A tyrosine on one helix of the target, an Inovirus Gp2 family protein from Gammaproteobacteria, offers a binder both a ring to lean on and a hydroxyl to hydrogen-bond with. The starting design, a helical minibinder of 88 residues, meets it with a leucine, a phenylalanine and an aspartate. Every structure and outcome here is computed, and none comes from an experiment.

Target: MNNHLQQLNQNTNPTYMGLAIIPGYTMIDDYLAKIKVVLDKAITEHPRTFVVRFDLHLPIQPNCVDMPNVYDSTVISRFIESFKAHVKYDLIAKKREGKRVHDCTIRYIWTKEKNESQQAHYHVALLLNHDTYFTLGNYDGSGNNLASKVYSAWASALGIEYFSISRYVHFPQDTPTYCVNINSSTYISDYNRVFCRLSYLAKLETKVFGTKEKSFGYSLK

Starting design: MSDIAERLANASDEELVEIYEEELEEYIERARRVGGASPEQIAVQFQYQFLDLLAEAARALGLDSDEWFEDHEELFEEFDEILERRLR

Predicted structure:
Amino acid sequence: MNNHLQQLNQNTNPTYMGLAIIPGYTMIDDYLAKIKVVLDKAITEHPRTFVVRFDLHLPIQPNCVDMPNVYDSTVISRFIESFKAHVKYDLIAKKREGKRVHDCTIRYIWTKEKNESQQAHYHVALLLNHDTYFTLGNYDGSGNNLASKVYSAWASALGIEYFSISRYVHFPQDTPTYCVNINSSTYISDYNRVFCRLSYLAKLETKVFGTKEKSFGYSLK
Amino acid sequence: MSDIAERLANASDEELVEIYEEELEEYIERARRVGGASPEQIAVQFQYQFLDLLAEAARALGLDSDEWFEDHEELFEEFDEILERRLR
């Protein structure tokens, strides 16, 4: 029964609406459409858009397999809510210090995937105002920066101490961040590069289907 | 909802300050037992953890956590002073 559902929603073309997508995967067309909508909304509101890509890993569940919700979508929702709270506080603190504060709508795309070890993990993209945040900062947890906010938000979502979180958050070694500026002479190439990078989240392989849990989520604003 | 978030949801501003100080001392003690964290790391890490508890408490009351944060800027200023004084 489920064998035919895959064929109805799959994209094997090297492009989507004329945009390059990451090669070597079968894509879910609806997910590509949602990625494009989120990216376009981000750029429309924030002409300089900052995109951050990272992975969130779940700890190994100790030995109780009758606890059904350790890997459900509520953990990623708790992450997003925690990250939003950290940004809100940061902006309040900057305003109190007399700094110019740029509004920053928190947009996101995430997908849940499962590998051969049966540990689920999330691929996450955040889309932010580049005028507000333009770097991750260092990863050591000593600064008020985006990396610290990501680490702390995931620790909160998992209900574990910050001291234990570093092995469950992974920033790509080569290029975790991108900037897209609608007013730049390189706008079209930067947009295409970002869309291609984000298309990875739309790949069919390793997605979890046929459960109550979502395998793909995105911001509606 | 956590026990601390429930406690925060029912707390006056004065009680929130007391809870903040209690949780900070407990966090410092746990961080010392684990070892390796600098005062700067402890300060950043604790502040984020406590903010998450406050946001949870606000949501449990049916409040918008962003608005709650804006309405309590003076409380956050006092938290920052406590944190800086303790970890100076």

That tyrosine is the target's Tyr89. Mutations are always in the binder, and the partners they touch are always in the target. Each mutant is built from, and compared with, the incumbent, the best design so far.

E40W replaces a helix 3 glutamate that grazes the target's Gly141 and Ser142. Predicted binding is sharply reduced. The tryptophan rests on Gly143, but binder Gln41 loses Ser142 and Val44 loses Gly143, suggesting that the ring displaces its neighbours from this loop.

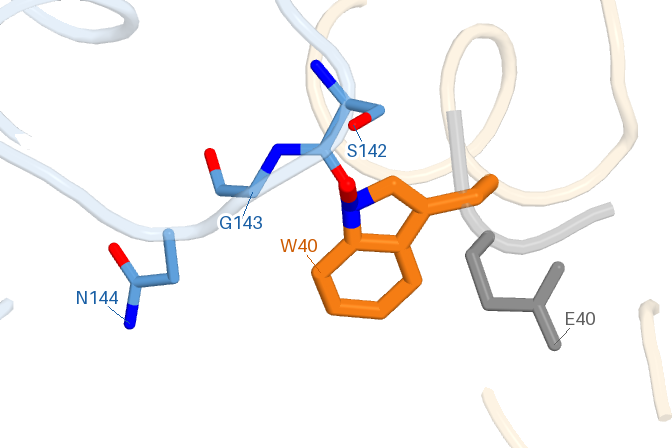
E40W beside target Ser142, Gly143 and Asn144, with the old side chain gray, the new one orange and the target blue. These views use one predicted model apiece and draw its polar contacts as dashes; some don't hold up in repeat predictions, and the text doesn't count them.

The next mutant combines Q41Y, Y48W and E77R. Gln41 hydrogen-bonds to the backbone of Asp140, and Glu77 touches Arg96. Tyr48, on helix 3, lies among His86, Ser148, Lys149 and Ser152, hydrogen-bonding to Asn144 and Lys149. The mutant comes out far behind in the prediction. It has no reliable placement on the target, and the three mutations cannot be judged separately.

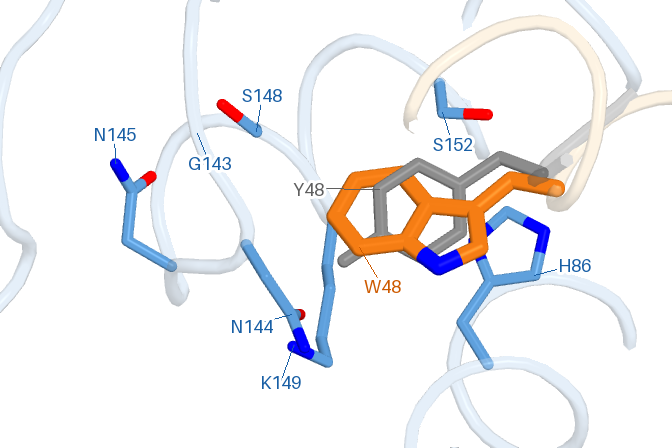
Y48W among target His86, Asn144, Ser148, Lys149 and Ser152.

R30A, L51I and E70L alter an arginine paired with Glu161, a leucine against Tyr89, and a glutamate that touches Ile92 and pairs with Lys88. Predicted binding is essentially unchanged, and the incumbent stays. Ile51 reaches Ala85 as well as Tyr89, Leu70 keeps both partners, and Ala30 has none. Either the two salt bridges matter little or new packing offsets their loss.

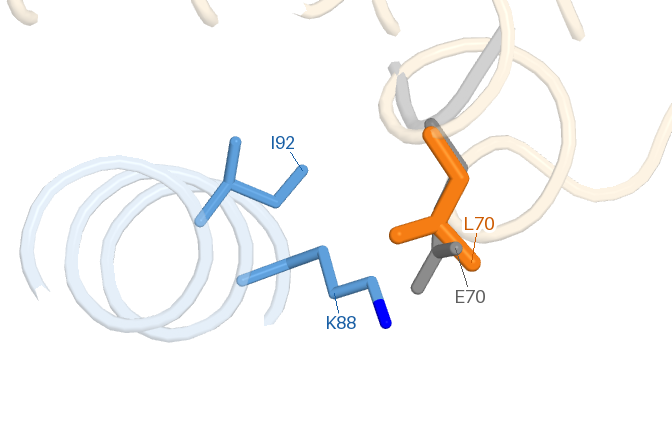
E70L with target Lys88 and Ile92.

F76W and D80S both fall on helix 5, where Phe76 leans on Tyr89 and Asp80 hydrogen-bonds to it while pairing with Arg96. Predicted binding is greatly reduced. No dependable complex emerges; the larger ring, the lost carboxylate or both could be responsible.

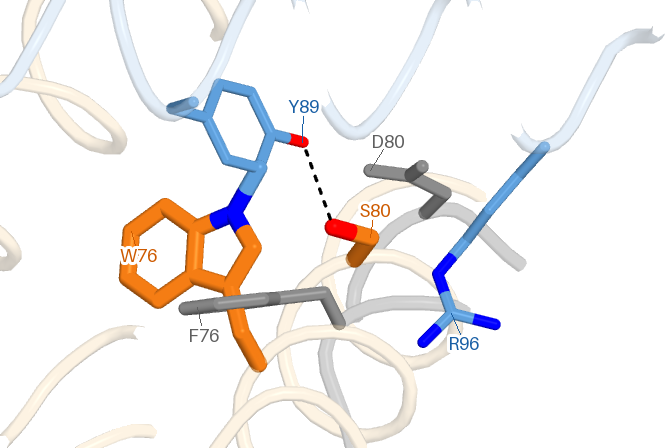
F76W and D80S with target Tyr89 and Arg96.

Y48W now appears alone, replacing the tyrosine that lies between His86 and Lys149 and hydrogen-bonds to Asn144. This mutant falls far behind in the prediction, with no trustworthy pose. Tryptophan is larger and lacks the hydroxyl, so it probably fits neither the space nor its polar partners. It alone could account for the earlier triple mutant's setback.

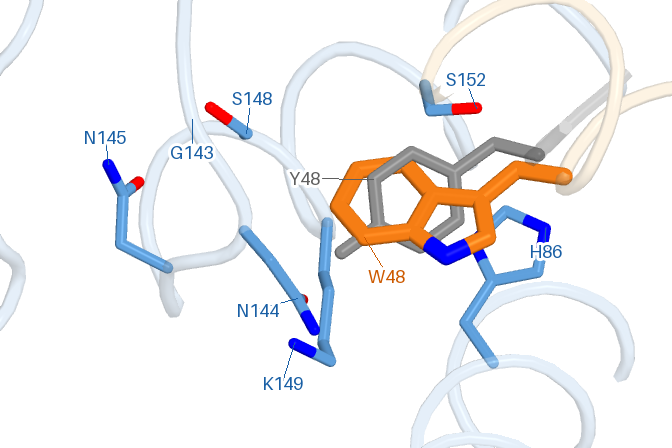
Y48W with target His86, Asn144, Ser148, Lys149 and Ser152.

Q45I, L53A and F76L change a helix 3 glutamine against Tyr162, a leucine with no lasting target contact, and the phenylalanine on Tyr89. Predicted binding is reduced. Ile45 adds Phe163 and Leu76 adds Ile92, while binder Tyr48 loses Ser148. The contacts do not clearly explain the decline, and trimming Leu53 might affect the binder's own fold.

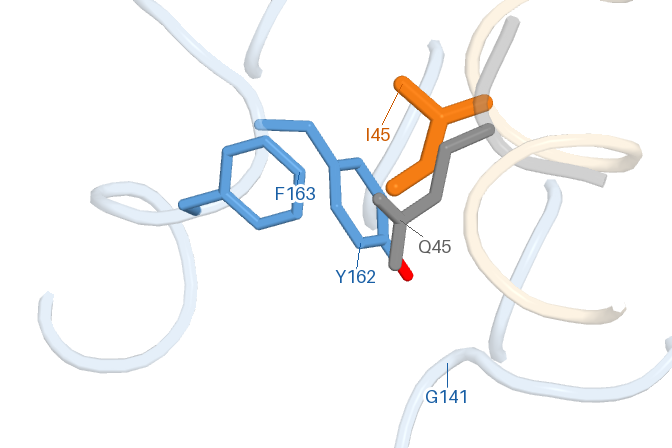
Q45I near target Gly141, Tyr162 and Phe163.

Q45R and F69H replace the same glutamine beside Tyr162 and a helix 4 phenylalanine resting on Ala85. The prediction puts this pair well behind, with no settled binding mode. Both mutations make a packing side chain more polar, which may be costly to bury.

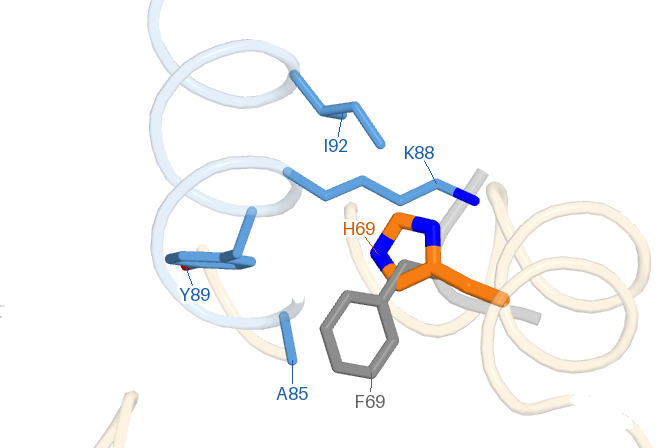
F69H with target Ala85, Lys88, Tyr89 and Ile92.

V44W and E77A exchange a helix 3 valine touching Ser142 and Gly143, and a helix 5 glutamate touching Arg96. Predicted binding is improved, and this mutant becomes the incumbent. Trp44 lies on Gly143 and Asn144, while Ala77 still meets Arg96. Glycine leaves backbone exposed for a flat ring to cover, a plausible source of the gain, though neither mutation is tested alone.

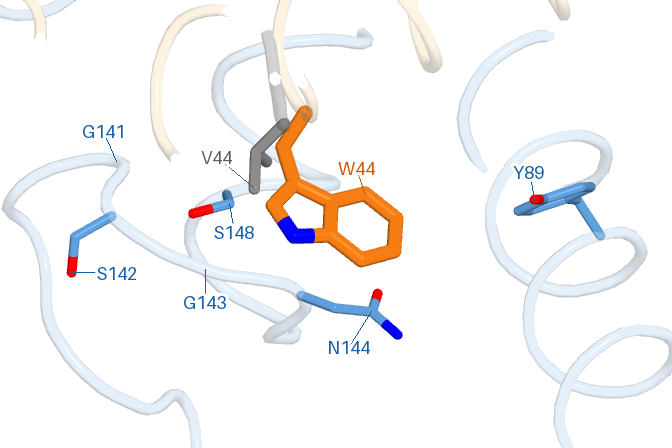
V44W beside target Ser142, Gly143 and Asn144.

F76W returns on its own, enlarging the ring that sits against Tyr89. It comes out behind in the prediction. Trp76 leaves Tyr89 and only brushes Arg96, and binder Gln41 loses its hydrogen bond to Asp140. The indole seems a poor fit where phenylalanine sat, shifting the wider interface.

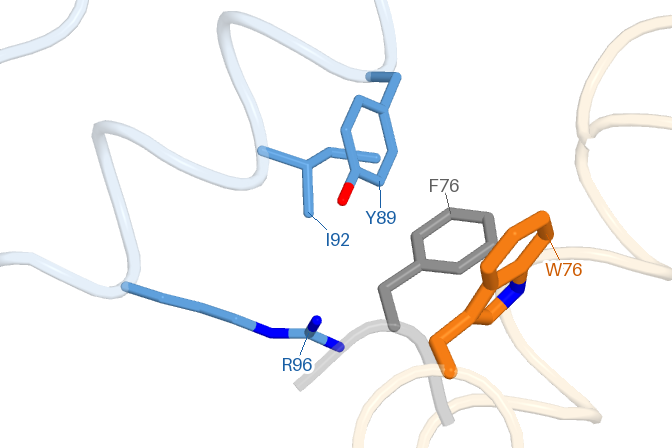
F76W with target Tyr89, Ile92 and Arg96.

D66Y replaces a helix 4 aspartate that lies against Lys88. Here predicted binding is reduced. The tyrosine touches only that same lysine, so it may give up a favorable charge without finding new surface.

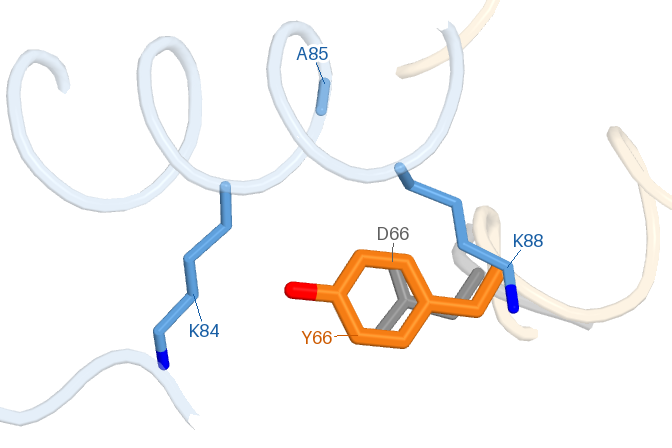
D66Y near target Lys84, Ala85 and Lys88.

V34F, W44D and D80Q alter a helix 2 valine on Phe163, the tryptophan on Gly143 and Asn144, and the aspartate bridging Tyr89 and Arg96. Predicted binding is heavily reduced. The complex cannot be modelled with confidence. Stripping the ring from the loop and neutralizing the aspartate are both plausible causes, and the bulkier residue 34 could contribute.

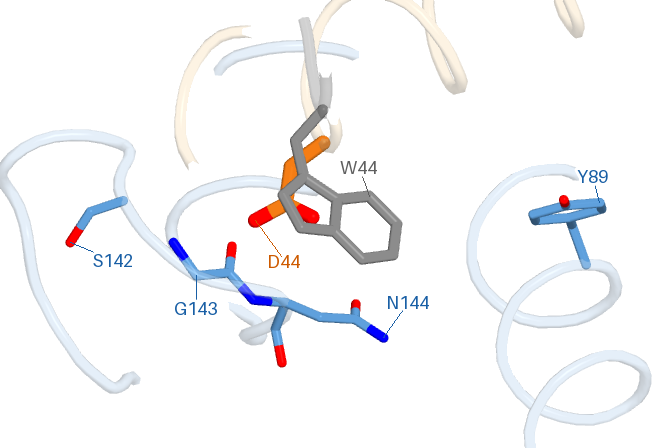
W44D with target Tyr89, Ser142, Gly143 and Asn144.

E40Y revisits the glutamate that just reaches Ser142. The mutant finishes behind the incumbent in the prediction. Tyr40 only skims Gly141 and Gly143, and binder Gln41 loses its backbone hydrogen bond to Asp140. As with tryptophan here, a ring appears to unsettle the glutamine next door.

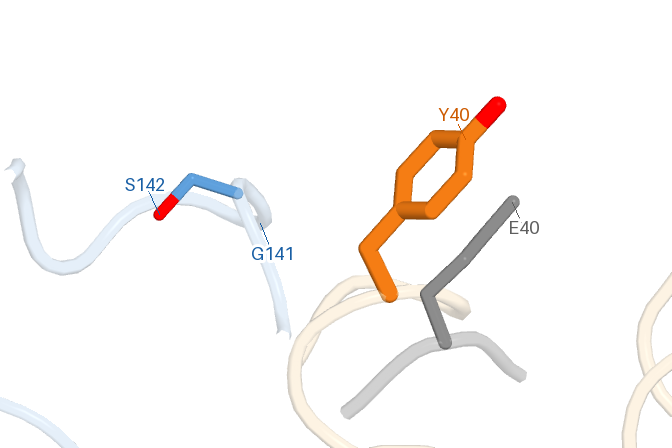
E40Y beside target Gly141 and Ser142.

D66L makes another substitution for the aspartate against Lys88. This mutant comes out ahead in the prediction and takes over as incumbent. Leu66 spans Lys84, Ala85 and Lys88, although binder Arg30 and Val34 lose their contacts with Glu161 and Phe163. Lysine stems and an alanine methyl form a small nonpolar patch, which compact leucine apparently fills better than tyrosine does.

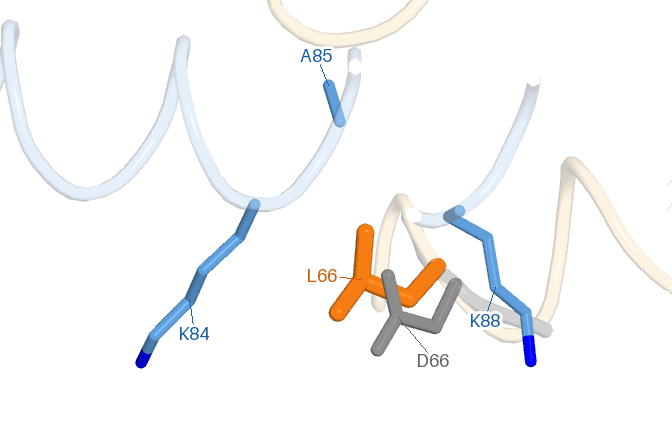
D66L with target Lys84, Ala85 and Lys88.

E14D and A37Y, in helix 2 and a loop, change residues with no persistent target contact; the accompanying Q47M replaces a helix 3 glutamine that now touches and hydrogen-bonds to Tyr89. Predicted binding is improved, and all three are carried forward. Tyr37 reaches Phe163, Met47 lies on Tyr89, and Asp14 stays clear of the target. Binder Arg30 regains Glu161, Tyr27 meets Phe163, and Gln45 hydrogen-bonds to the Gly141 backbone. Better cover for the two target rings is a likely explanation, but the credit cannot be divided.

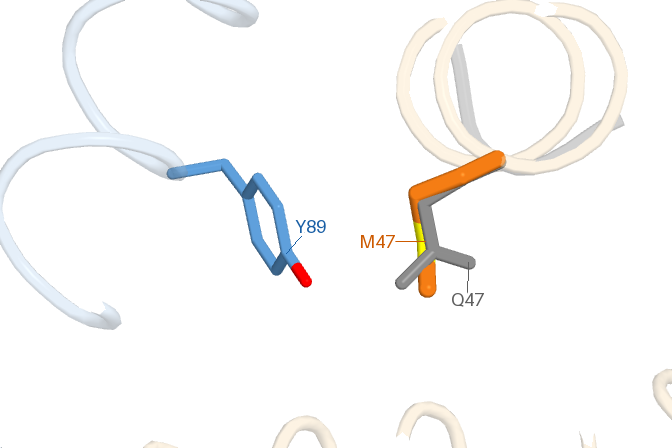
Q47M with target Tyr89.

L51V and E73A shorten the leucine on Tyr89 and a helix 5 glutamate on Ile92. The prediction leaves this mutant about level, so the incumbent is kept. Val51 touches Ala85 and Tyr89, Ala73 only grazes Ile92 and Arg96, and binder Glu70 pairs with Lys95. Position 51 seems to accept several branched aliphatic residues.

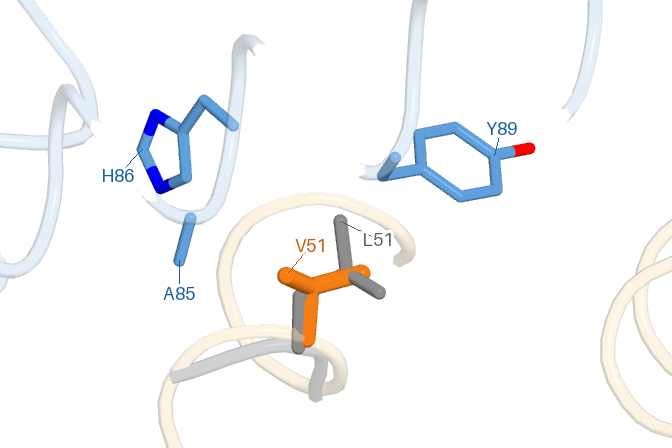
L51V with target Ala85, His86 and Tyr89.

Y37W, M47Y and Y48L replace the tyrosine on Phe163, the methionine on Tyr89, and the tyrosine among His86, Ser148, Lys149 and Ser152. Predicted binding is drastically reduced. No convincing pose remains. Leucine cannot supply the hydrogen bond to Asn144, which fits the earlier sensitivity of position 48, but the two enlarged side chains may share the blame.

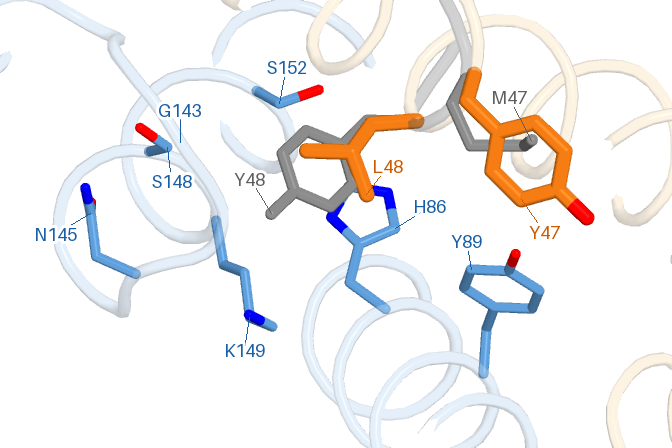
Y48L and M47Y with target His86, Tyr89, Ser148, Lys149 and Ser152.

The best design overall carries E14D, A37Y, V44W, Q47M, D66L and E77A. It comes out far ahead of the start in the prediction, and its interface is modelled with confidence.

Final design: MSDIAERLANASDDELVEIYEEELEEYIERARRVGGYSPEQIAWQFMYQFLDLLAEAARALGLDSLEWFEDHEELFAEFDEILERRLR

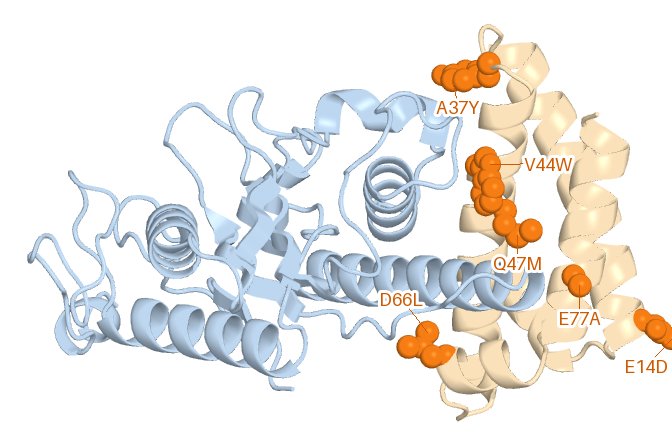
The whole final complex, target pale blue and binder pale orange, with side chains that differ from the start as orange spheres.

The predictions favor a binder centred on helix 3, with Tyr48 packed between the target's His86 and Lys149 and hydrogen-bonded to Asn144. Nearby, binder Asp52, never varied, hydrogen-bonds to Ser82, His86 and Ser156. The target's glycine-rich loop takes a broad ring from position 44 and backbone hydrogen bonds from glutamines at 41 and 45. Its Tyr89 is best served by Met47, a branched aliphatic residue at 51, Phe76, and Asp80, which also pairs with Arg96. Leucine at 66 suits the patch around the target's Ala85, alongside binder Phe69, and tyrosine at 37 covers Phe163, though several of these preferences rest on combined mutations.

The modelled interface tolerates changes at binder positions 30, 70 and 73 in the combinations tried. It disfavors large rings at 40, tryptophan at 48 or 76, and tyrosine at 66, and both mutants that give up Asp80 fall far behind in the prediction.